An arginine projected from the beta sheet of the target, a Cu-Zn superoxide dismutase from Dikarya, and offered a positive charge at the edge of a largely nonpolar site. The site ran across the sheet and along a leucine-rich helical stretch near the C-terminus. Every structure and binding outcome described here was computed, and none was measured.

Target sequence: MVKAVAVLRGDSKVTGTVIFEQESESTPTTITWDISGNDPNAKRGFHIHTFGDNTNGCTSAGPHFNPHNKTHGNRTDETRHVGDLGNIETDAQGNAKGSVTDLLIKLIGPQSVIGRTVVVHAGTDDLGKGGNEESLKTGNAGPRPACGMFPNPPILFLSHPFCHTDLVDLLLGVIGISS

Starting binder, a 94-residue minibinder: QSEDEAVRFRIMLLVVLFRKKGMSLQEIEAQMYLIAMRFPKNKKRIIKYALKMLDMSEKDYEKQKKELIRDVKNFKGENGKVLREAVEKLEAMQ

Binder helix 2 lay across the sheet, while helices 1 and 5 met the target's helical stretch. Each candidate was made from the current lead, initially the starting binder, and compared with it.

The first candidate combined Y33E, K41Q and R45Y. Binder Tyr33 had packed on target Val7 and Thr17, Lys41 had grazed target Ser179, and Arg45 had no steady partner. Predicted affinity was lower, and no reliable pose emerged. Replacing an aromatic ring with a charge probably cost packing on the sheet, although the mutations were not separated.

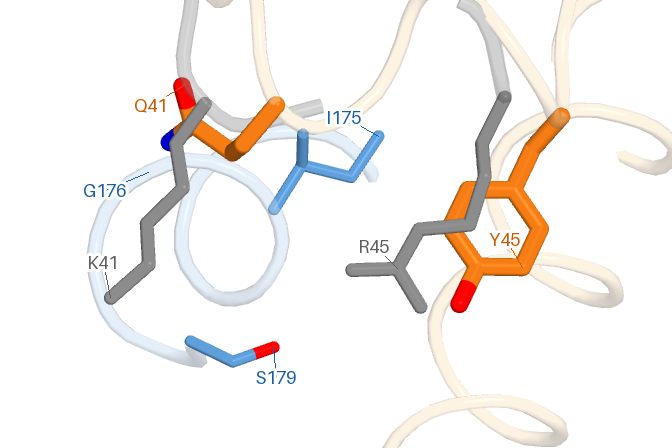
K41Q and R45Y overlaid on the earlier pose near target Ile175, Gly176 and Ser179, with old side chains gray, new ones orange and target residues blue. Throughout, dashed lines are the polar contacts of just the one model drawn; some don't hold up in repeat predictions, and the text doesn't count them.

Q26K and M93D altered a glutamine hydrogen-bonded to the backbone of target Val7 and Cys147, and a methionine that brushed target Leu167. The pair was predicted to weaken binding and left the pose uncertain. Lysine cannot both donate and accept hydrogen bonds as glutamine does, and target Arg9 may have repelled it.

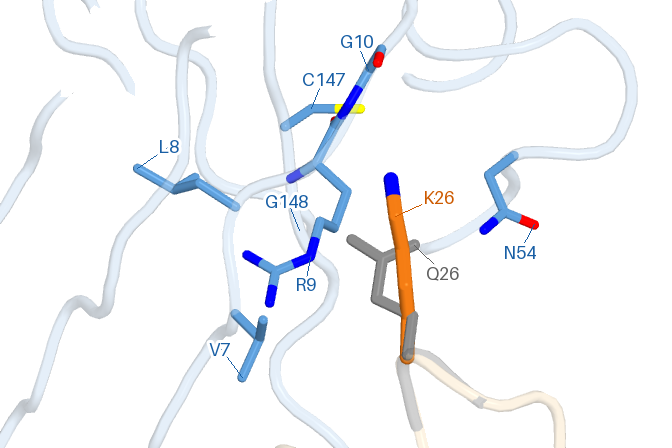
Q26K overlaid on the earlier pose near target Val7, Arg9 and Cys147.

E3Q and L17E came next. Binder Glu3 had hydrogen-bonded to target Ser179, and Leu17 had rested on target Leu167 and Val168. Predicted affinity fell sharply, with no dependable pose. A carboxylate pressed against these nonpolar residues was the likelier cause.

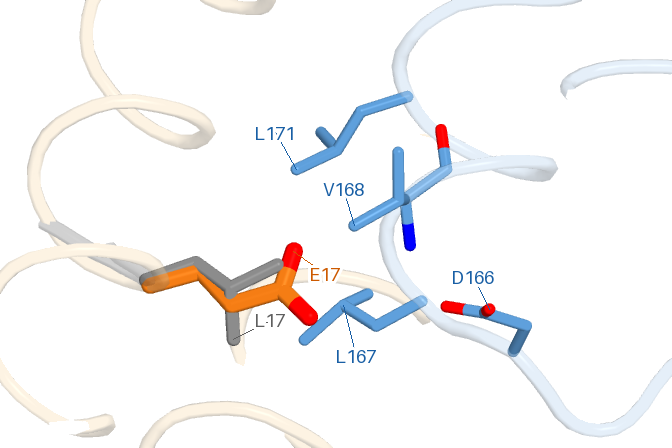
L17E overlaid on the earlier pose near target Asp166, Leu167 and Val168.

E29W replaced the salt-bridge partner of target Arg9, which also touched target Val7, while V82Y replaced a valine packed on target Leu170. Binding was predicted to be much weaker, and the binder could not be placed with confidence. The lost charge pair, crowding by the large rings, or both may have been responsible.

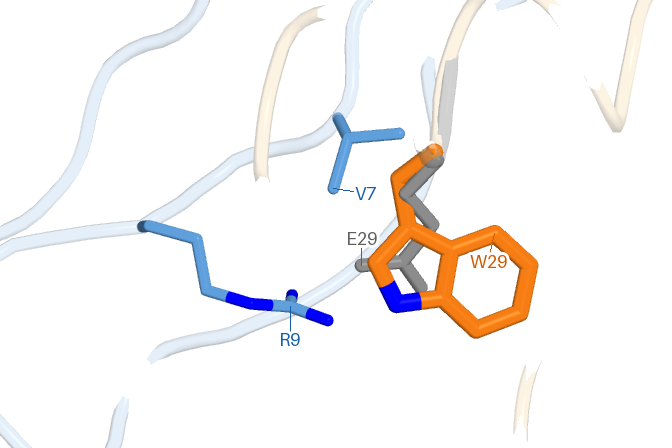
E29W overlaid on the earlier pose beside target Val7 and Arg9.

L34H and M37I changed neighbors on helix 2, where Leu34 had contacted target Lys3 and Val5, and Met37 had contacted target Ile19. This candidate had lower predicted affinity and no settled pose. Polar histidine and beta-branched isoleucine plausibly fitted the sheet less well than the original nonpolar, more flexible side chains.

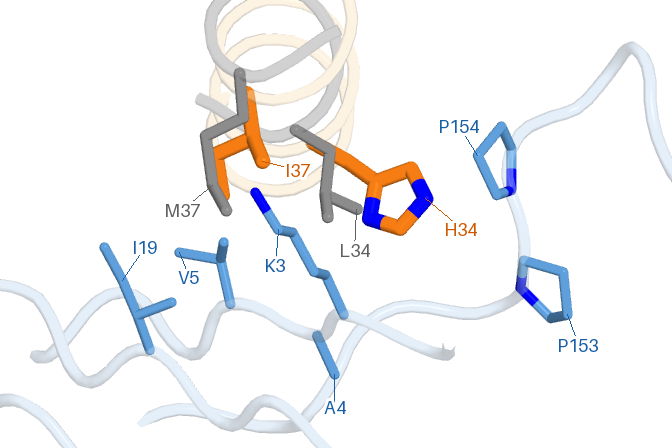
L34H and M37I near target Lys3, Val5 and Ile19.

Y33G removed the ring covering target Val7 and Thr17, and I35M changed a contact with target Phe157. Together they were predicted to weaken binding, without a trustworthy pose. Glycine tends to destabilize helices, but the similar result with glutamate suggested that loss of the ring itself mattered.

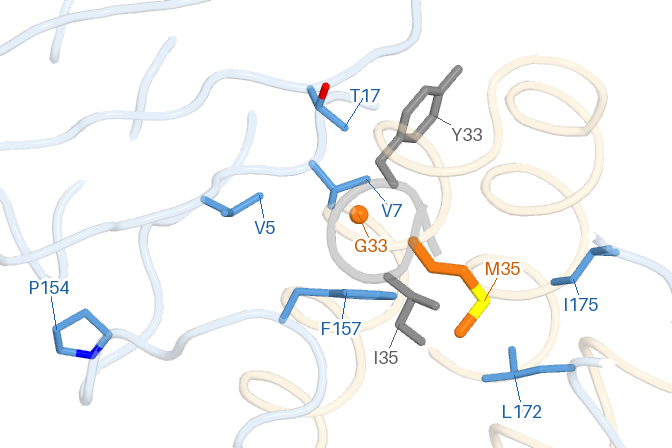
I35M and Y33G near target Val7, Thr17 and Phe157.

E29D shortened the acid paired with target Arg9, and R45Q changed a residue with no steady contact. Predicted affinity dropped, and the pose was unresolved. Aspartate kept the charge but may have lacked the reach to engage Arg9 and cover target Val7. An indirect role for binder Arg45, also replaced in the first candidate, remained possible.

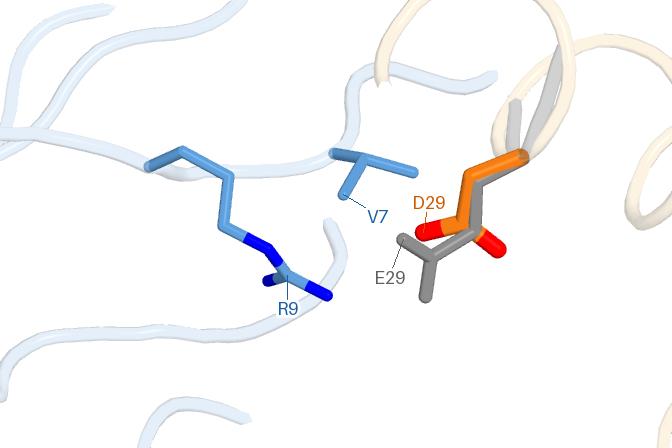
E29D overlaid on the earlier pose beside target Val7 and Arg9.

R10A, F39Y and E85Q all faced the target's helical stretch. Binder Arg10 had hydrogen-bonded to the backbone of target Leu170 and Leu171 and packed on Leu171, Val174 and Ile175. Binder Phe39 had touched target Leu172 and Ile175, and Glu85 had touched target Leu170. The set was predicted to strengthen binding and became the current lead.

Ala10 kept the packing without the hydrogen bonds, Tyr39 additionally reached target Gly176, and Gln85 stayed on Leu170. Binder Ile11 and Leu83 gained contact with target Ile175 and Val174, respectively, while binder Leu14 lost target Leu172. Removing a bulky charge may have let the nonpolar surfaces settle together, though no single mutation could be credited.

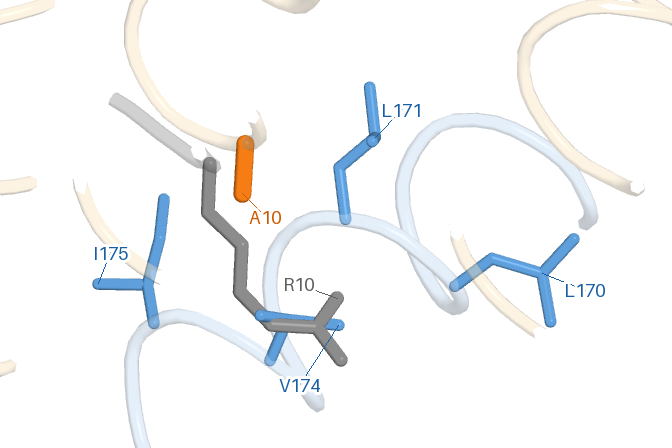
R10A beside target Leu170, Leu171, Val174 and Ile175.

A30F enlarged an alanine packed on target Pro151, and N42L replaced an asparagine hydrogen-bonded to the backbone of target Ile175. A large loss of affinity was predicted, with no credible pose. The ring probably lacked room where helix 2 approached the sheet, and leucine could not supply the hydrogen bond.

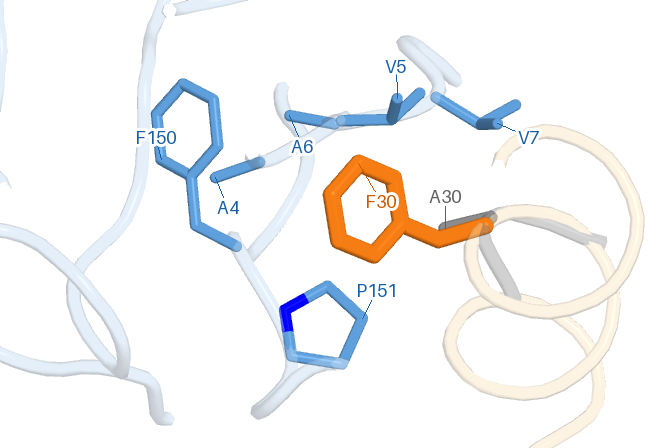
A30F overlaid on the earlier pose near target Val5, Ala6, Val7 and Pro151.

Q31R and Y39R introduced arginines. Binder Gln31 had hydrogen-bonded to the backbone of target Asn152 and touched Pro154, while Tyr39 had covered target Leu172, Ile175 and Gly176. Predicted affinity was lower, and the pose was in doubt. Arginine may have disturbed the backbone bond at one position and suited the nonpolar patch poorly at the other.

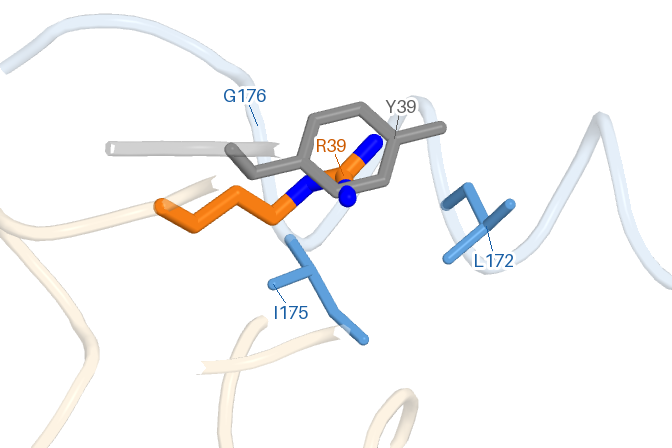
Y39R near target Leu172, Ile175 and Gly176.

L34A trimmed a leucine lying on target Lys3, Ala4 and Val5, and I46F enlarged an isoleucine touching target Ile175. These mutations were predicted to weaken binding greatly and gave no firm pose. As with histidine, position 34 probably lost nonpolar packing, while Phe46 may have crowded its surroundings.

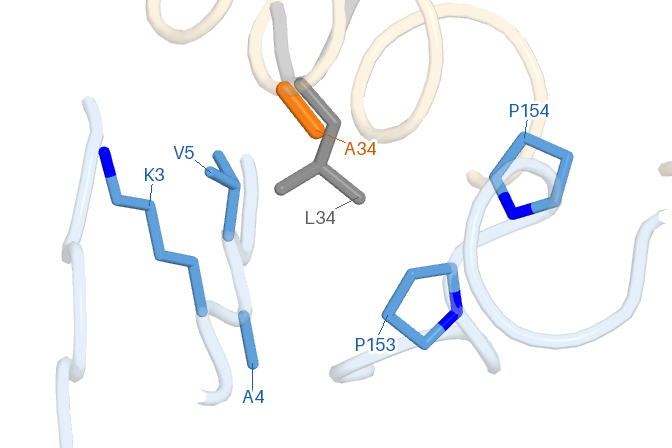
L34A overlaid on the earlier pose near target Lys3, Ala4 and Val5.

V7E and M37F followed. The binder's own Val7 had grazed target Val174 and Ile175, and Met37 had packed on target Lys3 and Ile19. Predicted affinity declined. Glu7 remained peripheral, while Phe37 kept Ile19 but traded Lys3 for target Thr17. Binder Leu14 gained target Val168, but Leu34 lost target Ala4 and Asn42 lost its bond to target Ile175. Like isoleucine, phenylalanine may have adapted to the sheet less readily than methionine.

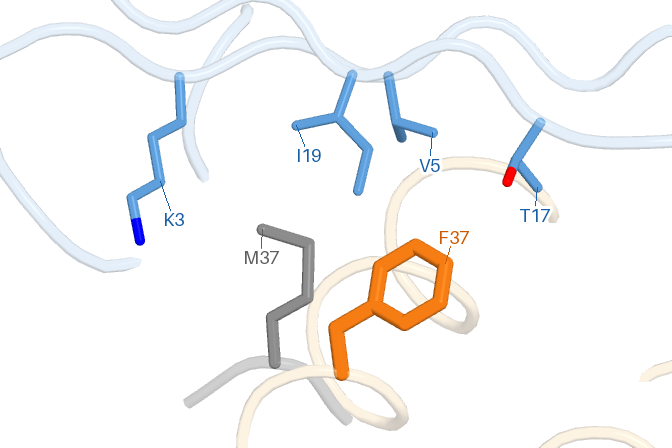
M37F near target Lys3, Thr17 and Ile19.

R38E reversed the charge of a residue that only skimmed target Leu172, and N79Q lengthened one packed on target Val174. Predicted affinity was higher, and this candidate became the current lead. Glu38 formed a salt bridge with target Lys3, and Gln79 packed on target Ile177. Turning a like charge into a complementary one was a plausible explanation, although Gln79 may also have contributed.

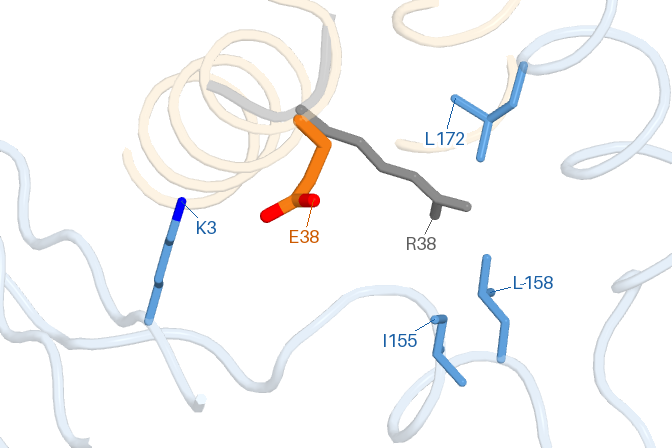
R38E near target Lys3 and Leu172.

N42E changed an asparagine by then hydrogen-bonded to target Ser178 and the Ile175 backbone. Alongside it, K89M replaced a lysine that paired with target Asp166 and packed on Leu167 and Leu170. Predicted affinity was essentially unchanged, and the current lead was retained. Glu42 merely packed on Ile175, Met89 kept only Leu167, and binder Leu14 gained target Val168. The lost polar bonds apparently added little, or were offset by packing.

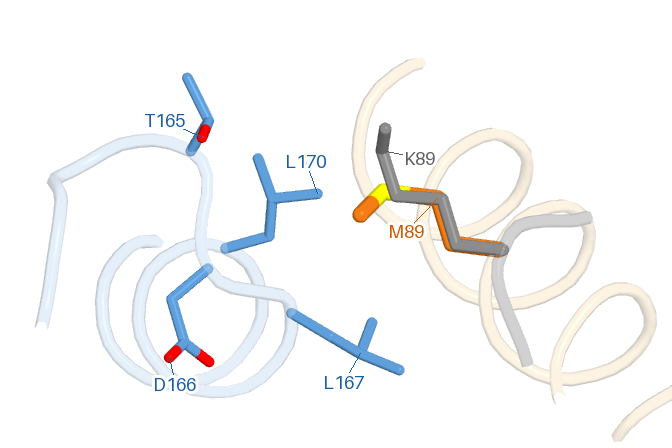
K89M near target Asp166, Leu167 and Leu170.

A30F, at the contact with target Pro151, was then paired with E38L, which removed the partner of target Lys3. Binding was predicted to weaken severely, and no convincing pose was found. Losing the salt bridge may have contributed, but a second large drop with Phe30 pointed to a tight space at that position.

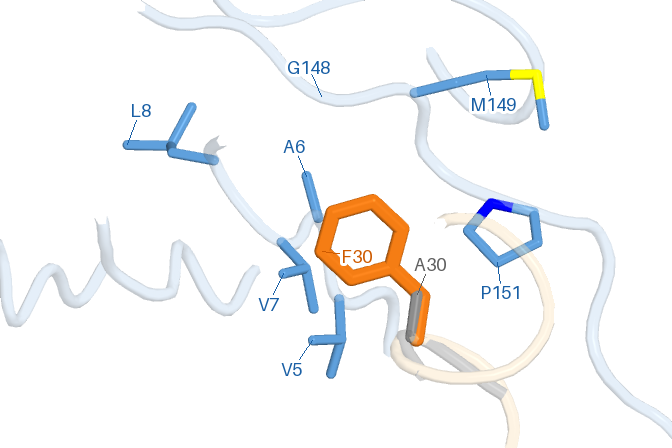
A30F overlaid on the earlier pose near target Val5, Ala6, Val7 and Pro151.

L13W enlarged a leucine on target Leu171, and Y39N replaced the ring over target Leu172, Ile175 and Gly176. The result was lower predicted affinity. Trp13 still touched Leu171, while Asn39 hydrogen-bonded to the backbone of Ile175 and Gly176 and touched target Ile177, but left Leu172. Binder Lys41 and Gln79 lost target Ser179 and Ile177, respectively. The new hydrogen bonds seemingly did not replace aromatic packing.

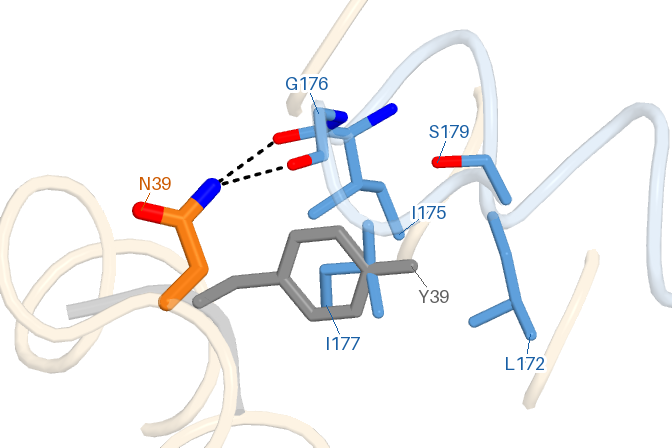
Y39N near target Leu172, Ile175, Gly176 and Ile177.

L17V shortened a leucine touching target Leu167, and F18H changed a residue with no steady target contact. This pair was predicted to strengthen binding greatly and became the current lead. Val17 kept Leu167, and His18 found no stable partner. Binder Ala30 gained target Ala6, while Met93 lost target His164. These small shifts did not explain so large a gain, although valine, unlike the earlier glutamate, kept the contact nonpolar.

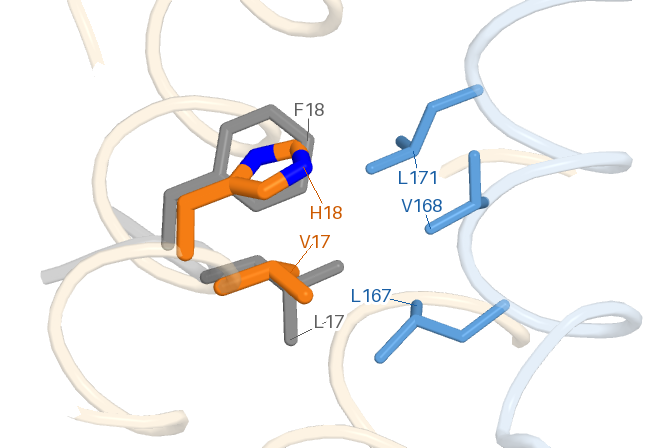
L17V and F18H near target Leu167, Val168 and Leu171.

L13F and Y39V revisited the leucine on target Leu171 and the tyrosine over target Leu172, Ile175 and Gly176. Predicted affinity went down. Phe13 stayed on Leu171, and Val39 exchanged Leu172 for target Ile177. Binder Lys41, Asn42 and Leu83 lost their contacts with target Ser179, Ser178 and Val174, respectively. Valine, like asparagine, seemed too short to reach Leu172, but both had accompanied an aromatic residue at position 13, which could have shared the blame.

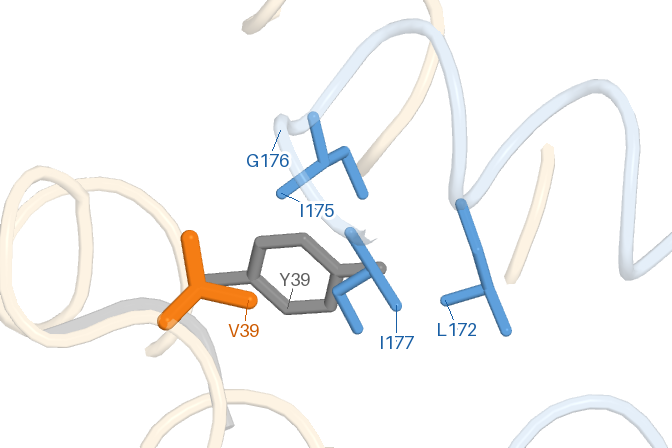
Y39V near target Leu172, Ile175, Gly176 and Ile177.

The best design overall was the L17V and F18H candidate, which also carried R10A, F39Y, E85Q, R38E and N79Q. Its interface was modelled with confidence, and its predicted affinity was far higher than that of the starting binder.

Final binder: QSEDEAVRFAIMLLVVVHRKKGMSLQEIEAQMYLIAMEYPKNKKRIIKYALKMLDMSEKDYEKQKKELIRDVKNFKGEQGKVLRQAVEKLEAMQ

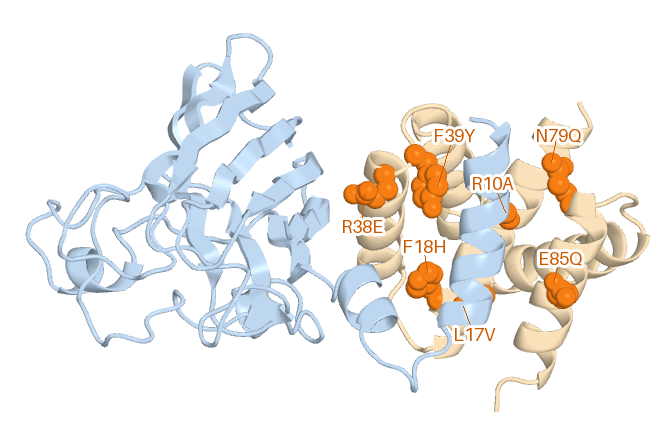
The final complex, with the target pale blue, the binder pale orange and side chains that differ from the start shown as orange spheres.

Because mutations were always made in groups, preferences at single positions remained inferences. On the target's sheet, the predictions favored a small residue at binder position 30, an aromatic ring at 33, leucine at 34 and flexible methionine at 37. Around this core they favored glutamines at 26 and 31 for backbone hydrogen bonds, and glutamates at 29 and 38 opposite target Arg9 and Lys3.

Along the target's helical stretch, the predictions favored compact nonpolar side chains at binder positions 10, 13 and 17, valine at 82, and tyrosine at 39 spanning target Leu172 to Gly176. The polar bonds of binder Asn42 and Lys89 appeared dispensable. The predictions argued against bulk at position 30, charge at 17, 33 or 39, a shortened or absent acid at 29, and giving up nonpolar coverage for extra hydrogen bonds.